Designing a minibinder against osmotically inducible protein C

A histidine, able both to stack against rings and to form hydrogen bonds, sits beside a methionine and a tyrosine on a helix of the target, osmotically inducible protein C from Caulobacteraceae.

Target sequence: MASVHADLGETPYAVAIAAGHHRLTADEPKGLGGADAGASPFGYVLSGLGACSAITLRMYCEHKAWPPVGVHVALTLRIIDGQRVIERVVSFDEGLDEGQVQRLAEVVEKTPVTLALKAGMTINTTIE

Starting binder, 71 residues: ESARQRAARRLRRALDEGGMRAARDAMFDIMFPDEDEEEGSEEEREVASRFAGDAFFVAMNPPEAVRDFLQ

Computed backbone of the complex, before any changes:
Amino acid sequence: MASVHADLGETPYAVAIAAGHHRLTADEPKGLGGADAGASPFGYVLSGLGACSAITLRMYCEHKAWPPVGVHVALTLRIIDGQRVIERVVSFDEGLDEGQVQRLAEVVEKTPVTLALKAGMTINTTIE
Amino acid sequence: ESARQRAARRLRRALDEGGMRAARDAMFDIMFPDEDEEEGSEEEREVASRFAGDAFFVAMNPPEAVRDFLQ
Repeated sequence: MASVHADLGETPYAVAIAAGHHRLTADEPKGLGGADAGASPFGYVLSGLGACSAITLRMYCEHKAWPPVGVHVALTLRIIDGQRVIERVVSFDEGLDEGQVQRLAEVVEKTPVTLALKAGMTINTTIE
Repeated sequence: ESARQRAARRLRRALDEGGMRAARDAMFDIMFPDEDEEEGSEEEREVASRFAGDAFFVAMNPPEAVRDFLQ
């Protein structure tokens, strides 16, 4: 099970994050009263989606014994018709044919984080 | 035996015989079959694909939980 601890002390709004043994910092931009010392919370959501996209596509290439080309994922949050939309652009370094790219387009739509974000998740909260 | 049960049995067999790498390969095969590998009704294939996607989600967080999920 993935586990993360996020701790905000008395200083707005730097958050120390422990994801296993990895250390990250989140914050807010100065215009919102933060220190811009790390990615914004939604910046981390997009980062998780981007990482999952790239990793899953590489794993699929390994599964098919396809060339391990570089995978590039660009993500932008937008508002379209009053709804939050994530625009995702995926590109590959050279080495794949059109059929391989078409299959990877199918794979990227079904990555674990993609499916979780499309479906939404139940959040159970306890205050101790 | 339901489509979900058949997918679970296929993934457990792959895990037992070839470890997590074989299980991951089987998850991809269920989710993304080649055209000549499609079996069952569209509804049955969707159930199997969703289950394999959930197993893959479990495998990435962390992989040790996959066996329990496949029970």

All structures and binding changes here are computed, not measured.

At the start, the binder's helix 2 meets that histidine, target H63, through D25, F28 and D29. In the following loop, binder F32 lies against target Y60, R103, V107 and K110, while helix 3 covers target P112 and reaches M1 and A2. Each round changes binder residues in the baseline, the best design so far.

Round 1 makes L11I/F56L/N61Q, and predicted affinity seems about level with that of the starting design, which remains the baseline. Position 11, in helix 1, has no stable target contact either way. L56 keeps target P112 but loses T56 and M59, and Q61 trades a backbone hydrogen bond with target M1 for a bond to the A2 backbone.

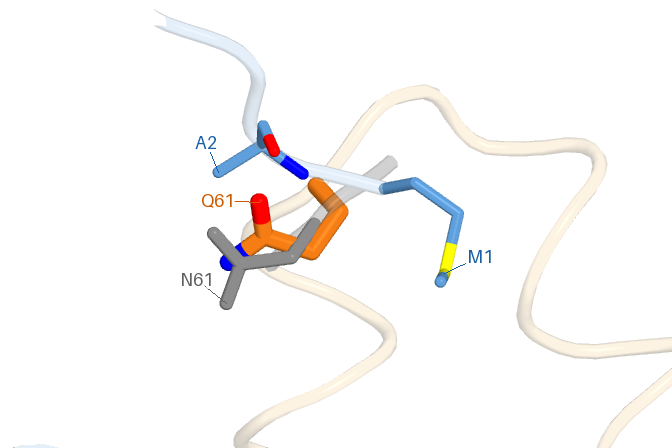
N61Q beside target M1 and A2, with the old side chain gray, the new one orange and target residues blue. Dashes in these pictures mark polar contacts in a single prediction; only those that persist from model to model count as bonds in the text.

With N61V/P62D included in round 2, the binder is expected to far outbind the baseline, and both changes carry forward. At the end of helix 3, V61 keeps the backbone bond to target M1, and D62 touches M1 as proline did. Binder M31 gains contact with target K110, and binder M60 with target M59. The interface may settle differently, but neither change can be credited alone.

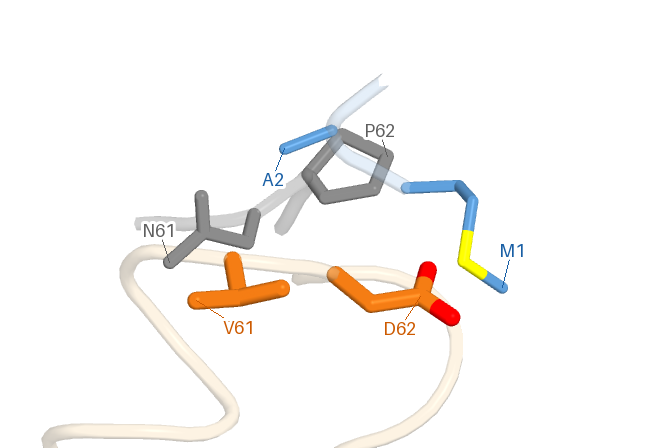
N61V/P62D beside target M1 and A2.

Introduced in round 3, D25L/M31W severely impairs predicted binding. The variant cannot be placed reliably, so its contacts are unknown. Leucine cannot make aspartate's hydrogen bond to target H63, and tryptophan may crowd target K110.

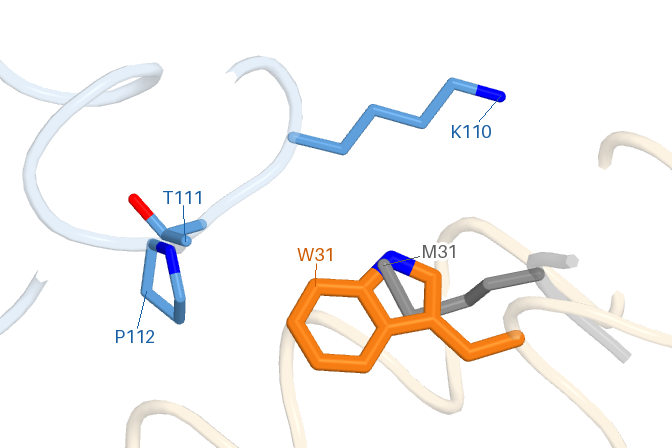
M31W near target K110, T111 and P112.

With D29N/P33W in round 4, the modelled grip is worse. N29 still hydrogen-bonds to target H63, but the backbone bonds from binder positions 32 and 33 to target R103 disappear, as does binder D34's salt bridge to target K64. Proline's rigidity may be what shapes this loop.

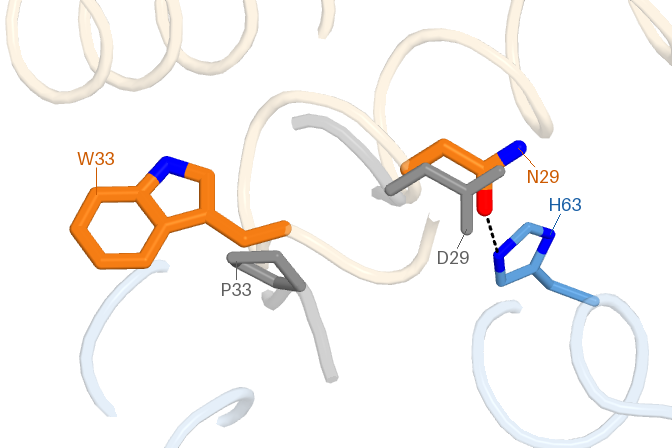
D29N/P33W with target H63.

Round 5 sets D25S/F56N/D62F against the baseline, and the prediction is far worse. No dependable pose emerges. The replaced residues touch target H63, P112 and M1 respectively, so separate parts of the interface change together and the cause stays unclear.

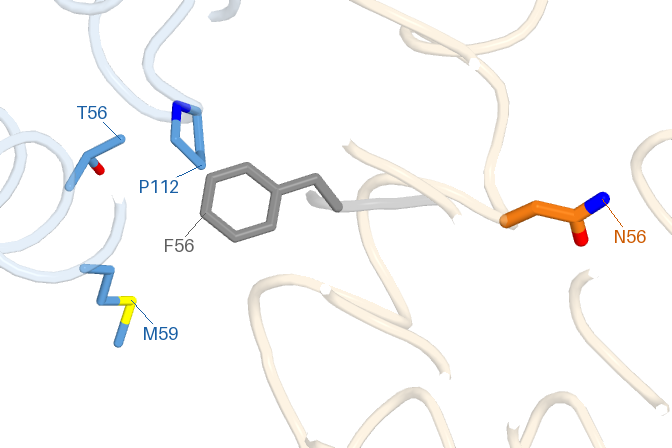
F56N, with the variant laid onto the earlier design's pose, near target T56, M59 and P112.

In round 6, the F32I/S49Q variant has lower computed affinity than the baseline. I32 loses target Y60 and the backbone bond to R103, while Q49, in helix 3, only grazes target K110 where serine made a hydrogen bond. Either loss could matter.

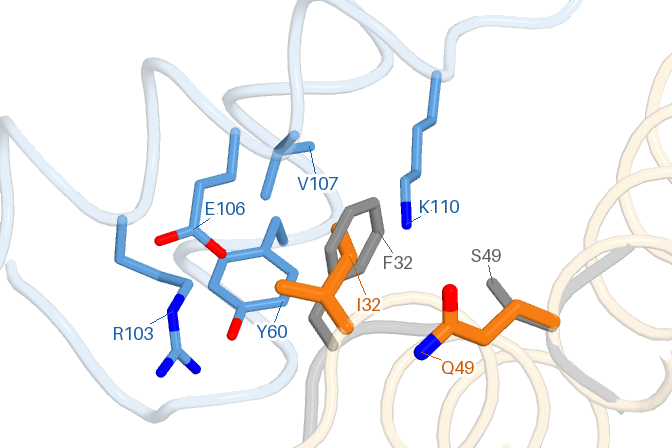
F32I/S49Q among target Y60, R103, E106, V107 and K110.

Carrying M31Y in round 7, the binder is predicted to underperform the baseline. Tyrosine adds hydrogen bonds to target K110, but binder F32 no longer packs against target R103 and binder D34 loses its salt bridge there. The bulkier ring apparently disturbs the neighboring loop.

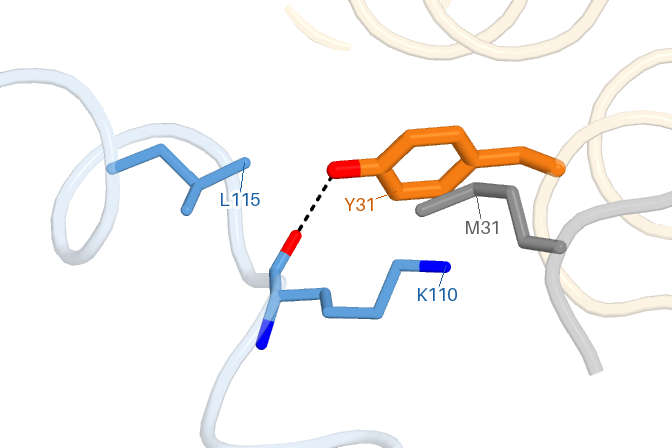
M31Y near target K110 and L115.

In round 8, D25N/E46R/S49D improves predicted binding and joins the baseline. D49 turns a hydrogen bond with target K110 into a salt bridge, N25 stays against target H63, and position 46 makes no lasting contact before or after. Pairing an acid with the lysine is a plausible cause, though it is not tested alone.

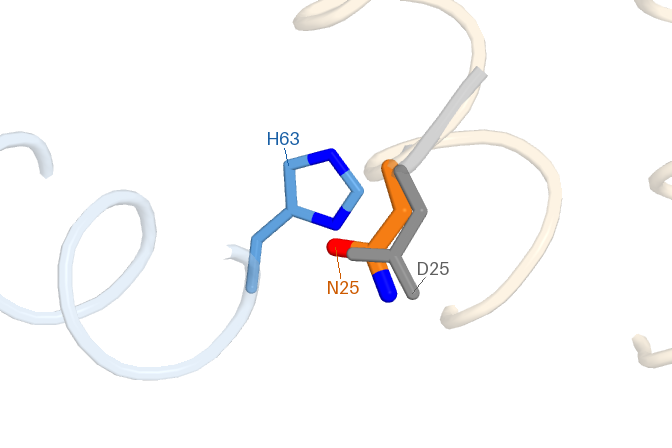
D25N beside target H63.

With F28Y/D49E/F57L in round 9, the modelled hold is far weaker, and no trustworthy pose remains. In the baseline, F28 nestles among target T56, M59, Y60 and H63, where an added hydroxyl may not fit. The longer acid facing target K110 or the lost ring over target P112 could also contribute.

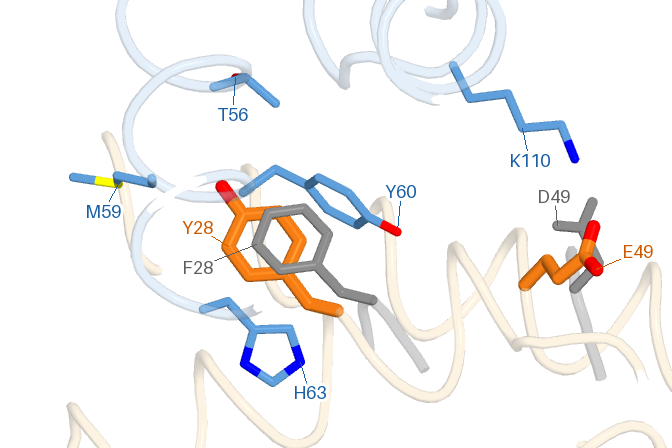
F28Y/D49E with target T56, M59, Y60, H63 and K110.

Round 10 compares R24L/D49K/F57M with the baseline, and computed binding is worse. M57 still covers target P112, but L24 leaves target M59 and K49 loses the salt bridge to target K110. Facing one lysine with another is probably unfavorable.

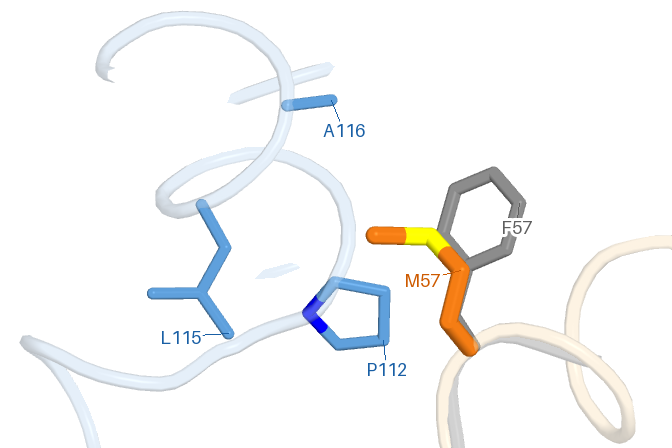
F57M near target P112, L115 and A116.

In round 11, the F28I variant's predicted affinity falls far below the baseline's. Isoleucine keeps target Y60 and H63 but loses T56 and M59, and binder F32 stops packing against target R103 and E106. This lone change suggests that the broad ring spans a surface that a shorter, branched side chain cannot.

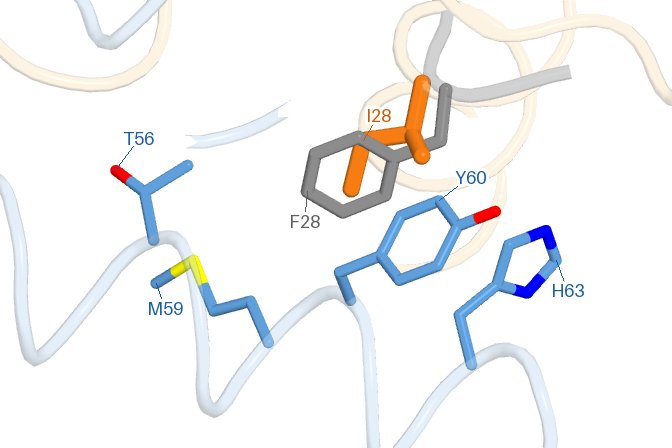
F28I among target T56, M59, Y60 and H63.

With F56L/D62A in round 12, the binder is expected to track the baseline closely, and neither change is kept. L56 holds target P112 but loses T56, and A62 gives up a hydrogen bond to target M1. As in round 1, the ring at binder position 56 looks dispensable.

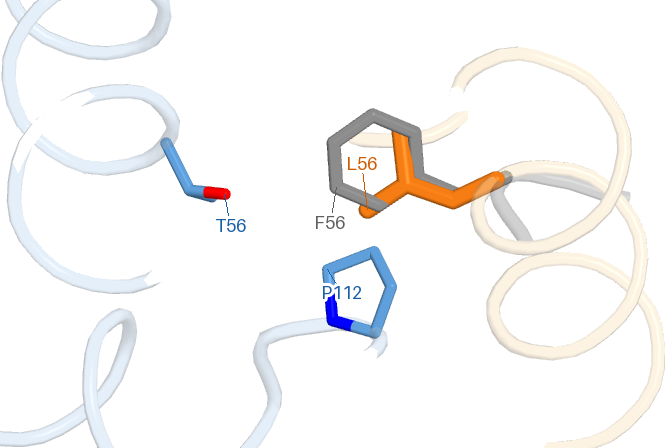
F56L beside target T56 and P112.

Introduced in round 13, V61Y strengthens predicted binding and carries forward. Tyrosine keeps the backbone bonds to target M1 and A2 and adds packing against P112 and V113. The gain likely comes from its ring reaching a hydrophobic patch beyond valine's range.

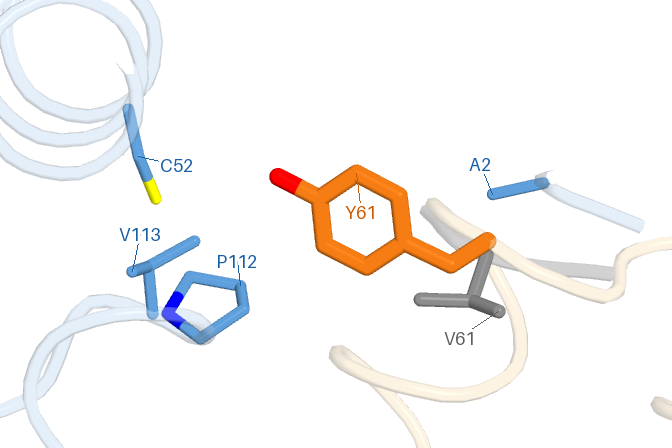
V61Y with target A2, C52, P112 and V113.

With N25Y/F57N in round 14, the computed grip is much worse. Y25 still touches target H63 and N57 target P112, but binder Y61 loses target V113 and binder R21 loses a salt bridge to target E62. A polar amide may suit the proline surface poorly, or the new ring may shift helix 2.

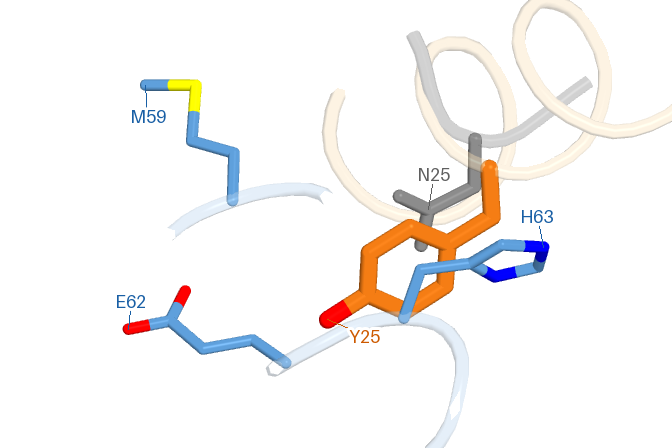
N25Y near target M59, E62 and H63.

Round 15 weighs N25L/F28V against the baseline, and predicted binding is far worse. L25 stays on target H63, but V28 retains only target Y60, and binder R24 and F32 also shed contacts. This fits the cost of shrinking position 28 in round 11, although L25 may share the blame.

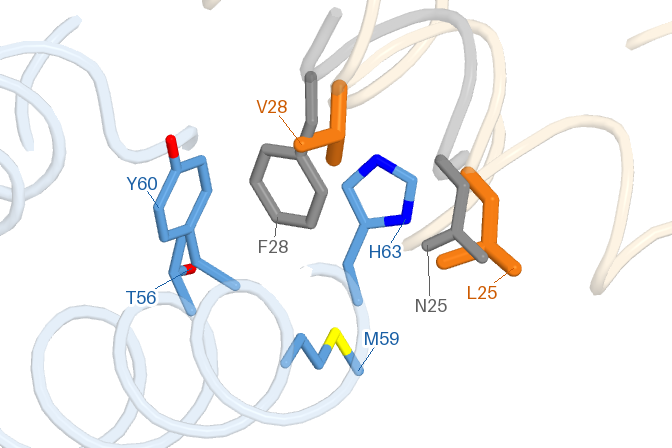
N25L/F28V among target T56, M59, Y60 and H63.

In round 16, the F28I/D29L/F32Y variant's modelled affinity is far lower than the baseline's. I28 misses target T56 and H63, L29 loses the hydrogen bond to H63, and Y32 bonds to the target K110 backbone while giving up packing against R103 and E106. F28I alone could account for a drop this large.

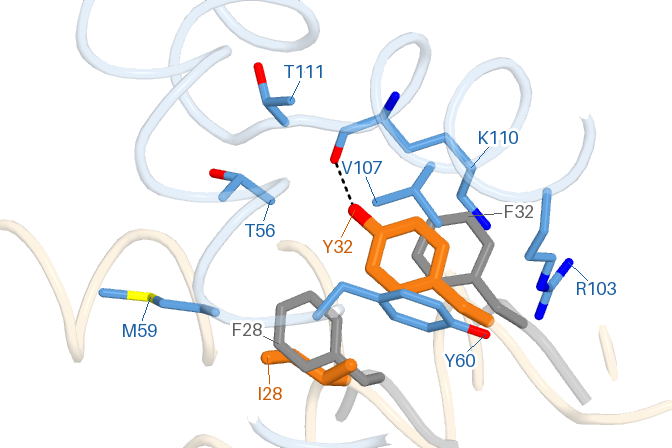
F28I/F32Y with target T56, M59, Y60, R103, V107 and K110.

Given E39V in round 17, the binder is predicted to roughly match the baseline, which stands. Neither side chain at this loop position holds the target steadily. Binder D34's salt bridge to target K64 disappears, suggesting that it contributes little.

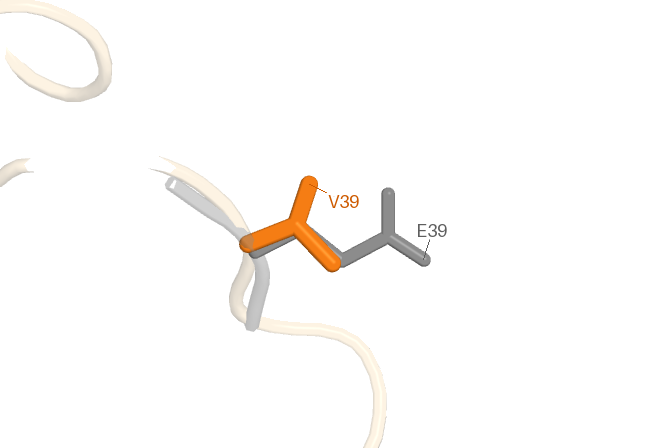
E39V, with no target residue close enough to draw.

In round 18, F28E/F32Y impairs predicted binding. Y32 keeps phenylalanine's contacts and adds a hydrogen bond to the target V107 backbone, but E28 loses target T56 and M59. A charge probably suits that surface poorly, though the contacts do not explain why the drop is smaller than with isoleucine or valine there.

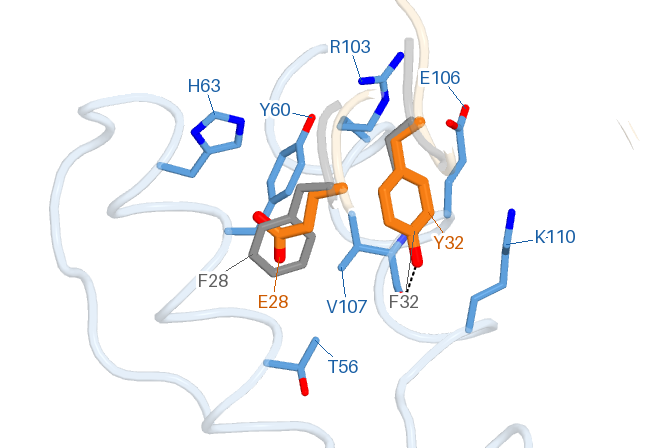
F28E/F32Y with target T56, Y60, H63, R103, V107 and K110.

The best design carries D25N/E46R/S49D/N61Y/P62D, from rounds 2, 8 and 13, and is predicted to bind far better than the start, with a confidently modelled interface.

Final sequence: ESARQRAARRLRRALDEGGMRAARNAMFDIMFPDEDEEEGSEEERRVADRFAGDAFFVAMYDPEAVRDFLQ

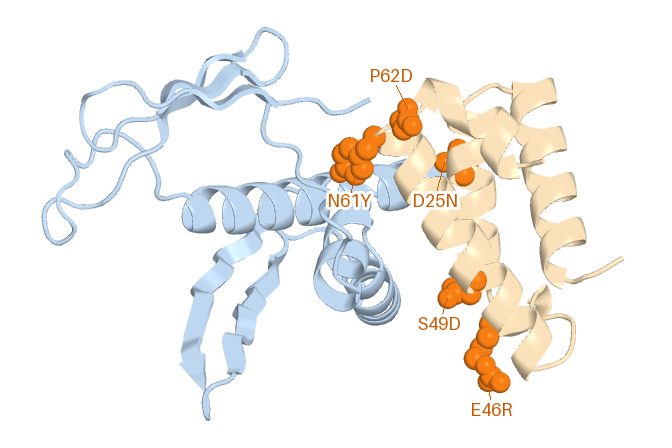
The whole final complex, with the target pale blue, the binder pale orange and side chains that differ from the start as orange spheres.

The predictions favor phenylalanine at binder position 28, spanning target T56, M59, Y60 and H63, and tyrosine at 61, covering target P112 and V113 while its backbone pairs with M1 and A2. Single changes support both, along with methionine over tyrosine at 31. Evidence from combined changes points to aspartate at 49 opposite target K110, small polar residues at 25 and 29 beside target H63, phenylalanine at 57 over target P112, and the binder's F32 and P33 loop against target R103. Binder positions 11, 39 and 62 appear more tolerant, and 56 accepts leucine.

The predictions disfavor smaller or charged side chains at binder position 28, bulky rings at 31 or 33, and probably a positive charge at 49. Extra hydrogen bonds do not appear to pay when they come at the expense of packing by the binder's F28 and F32.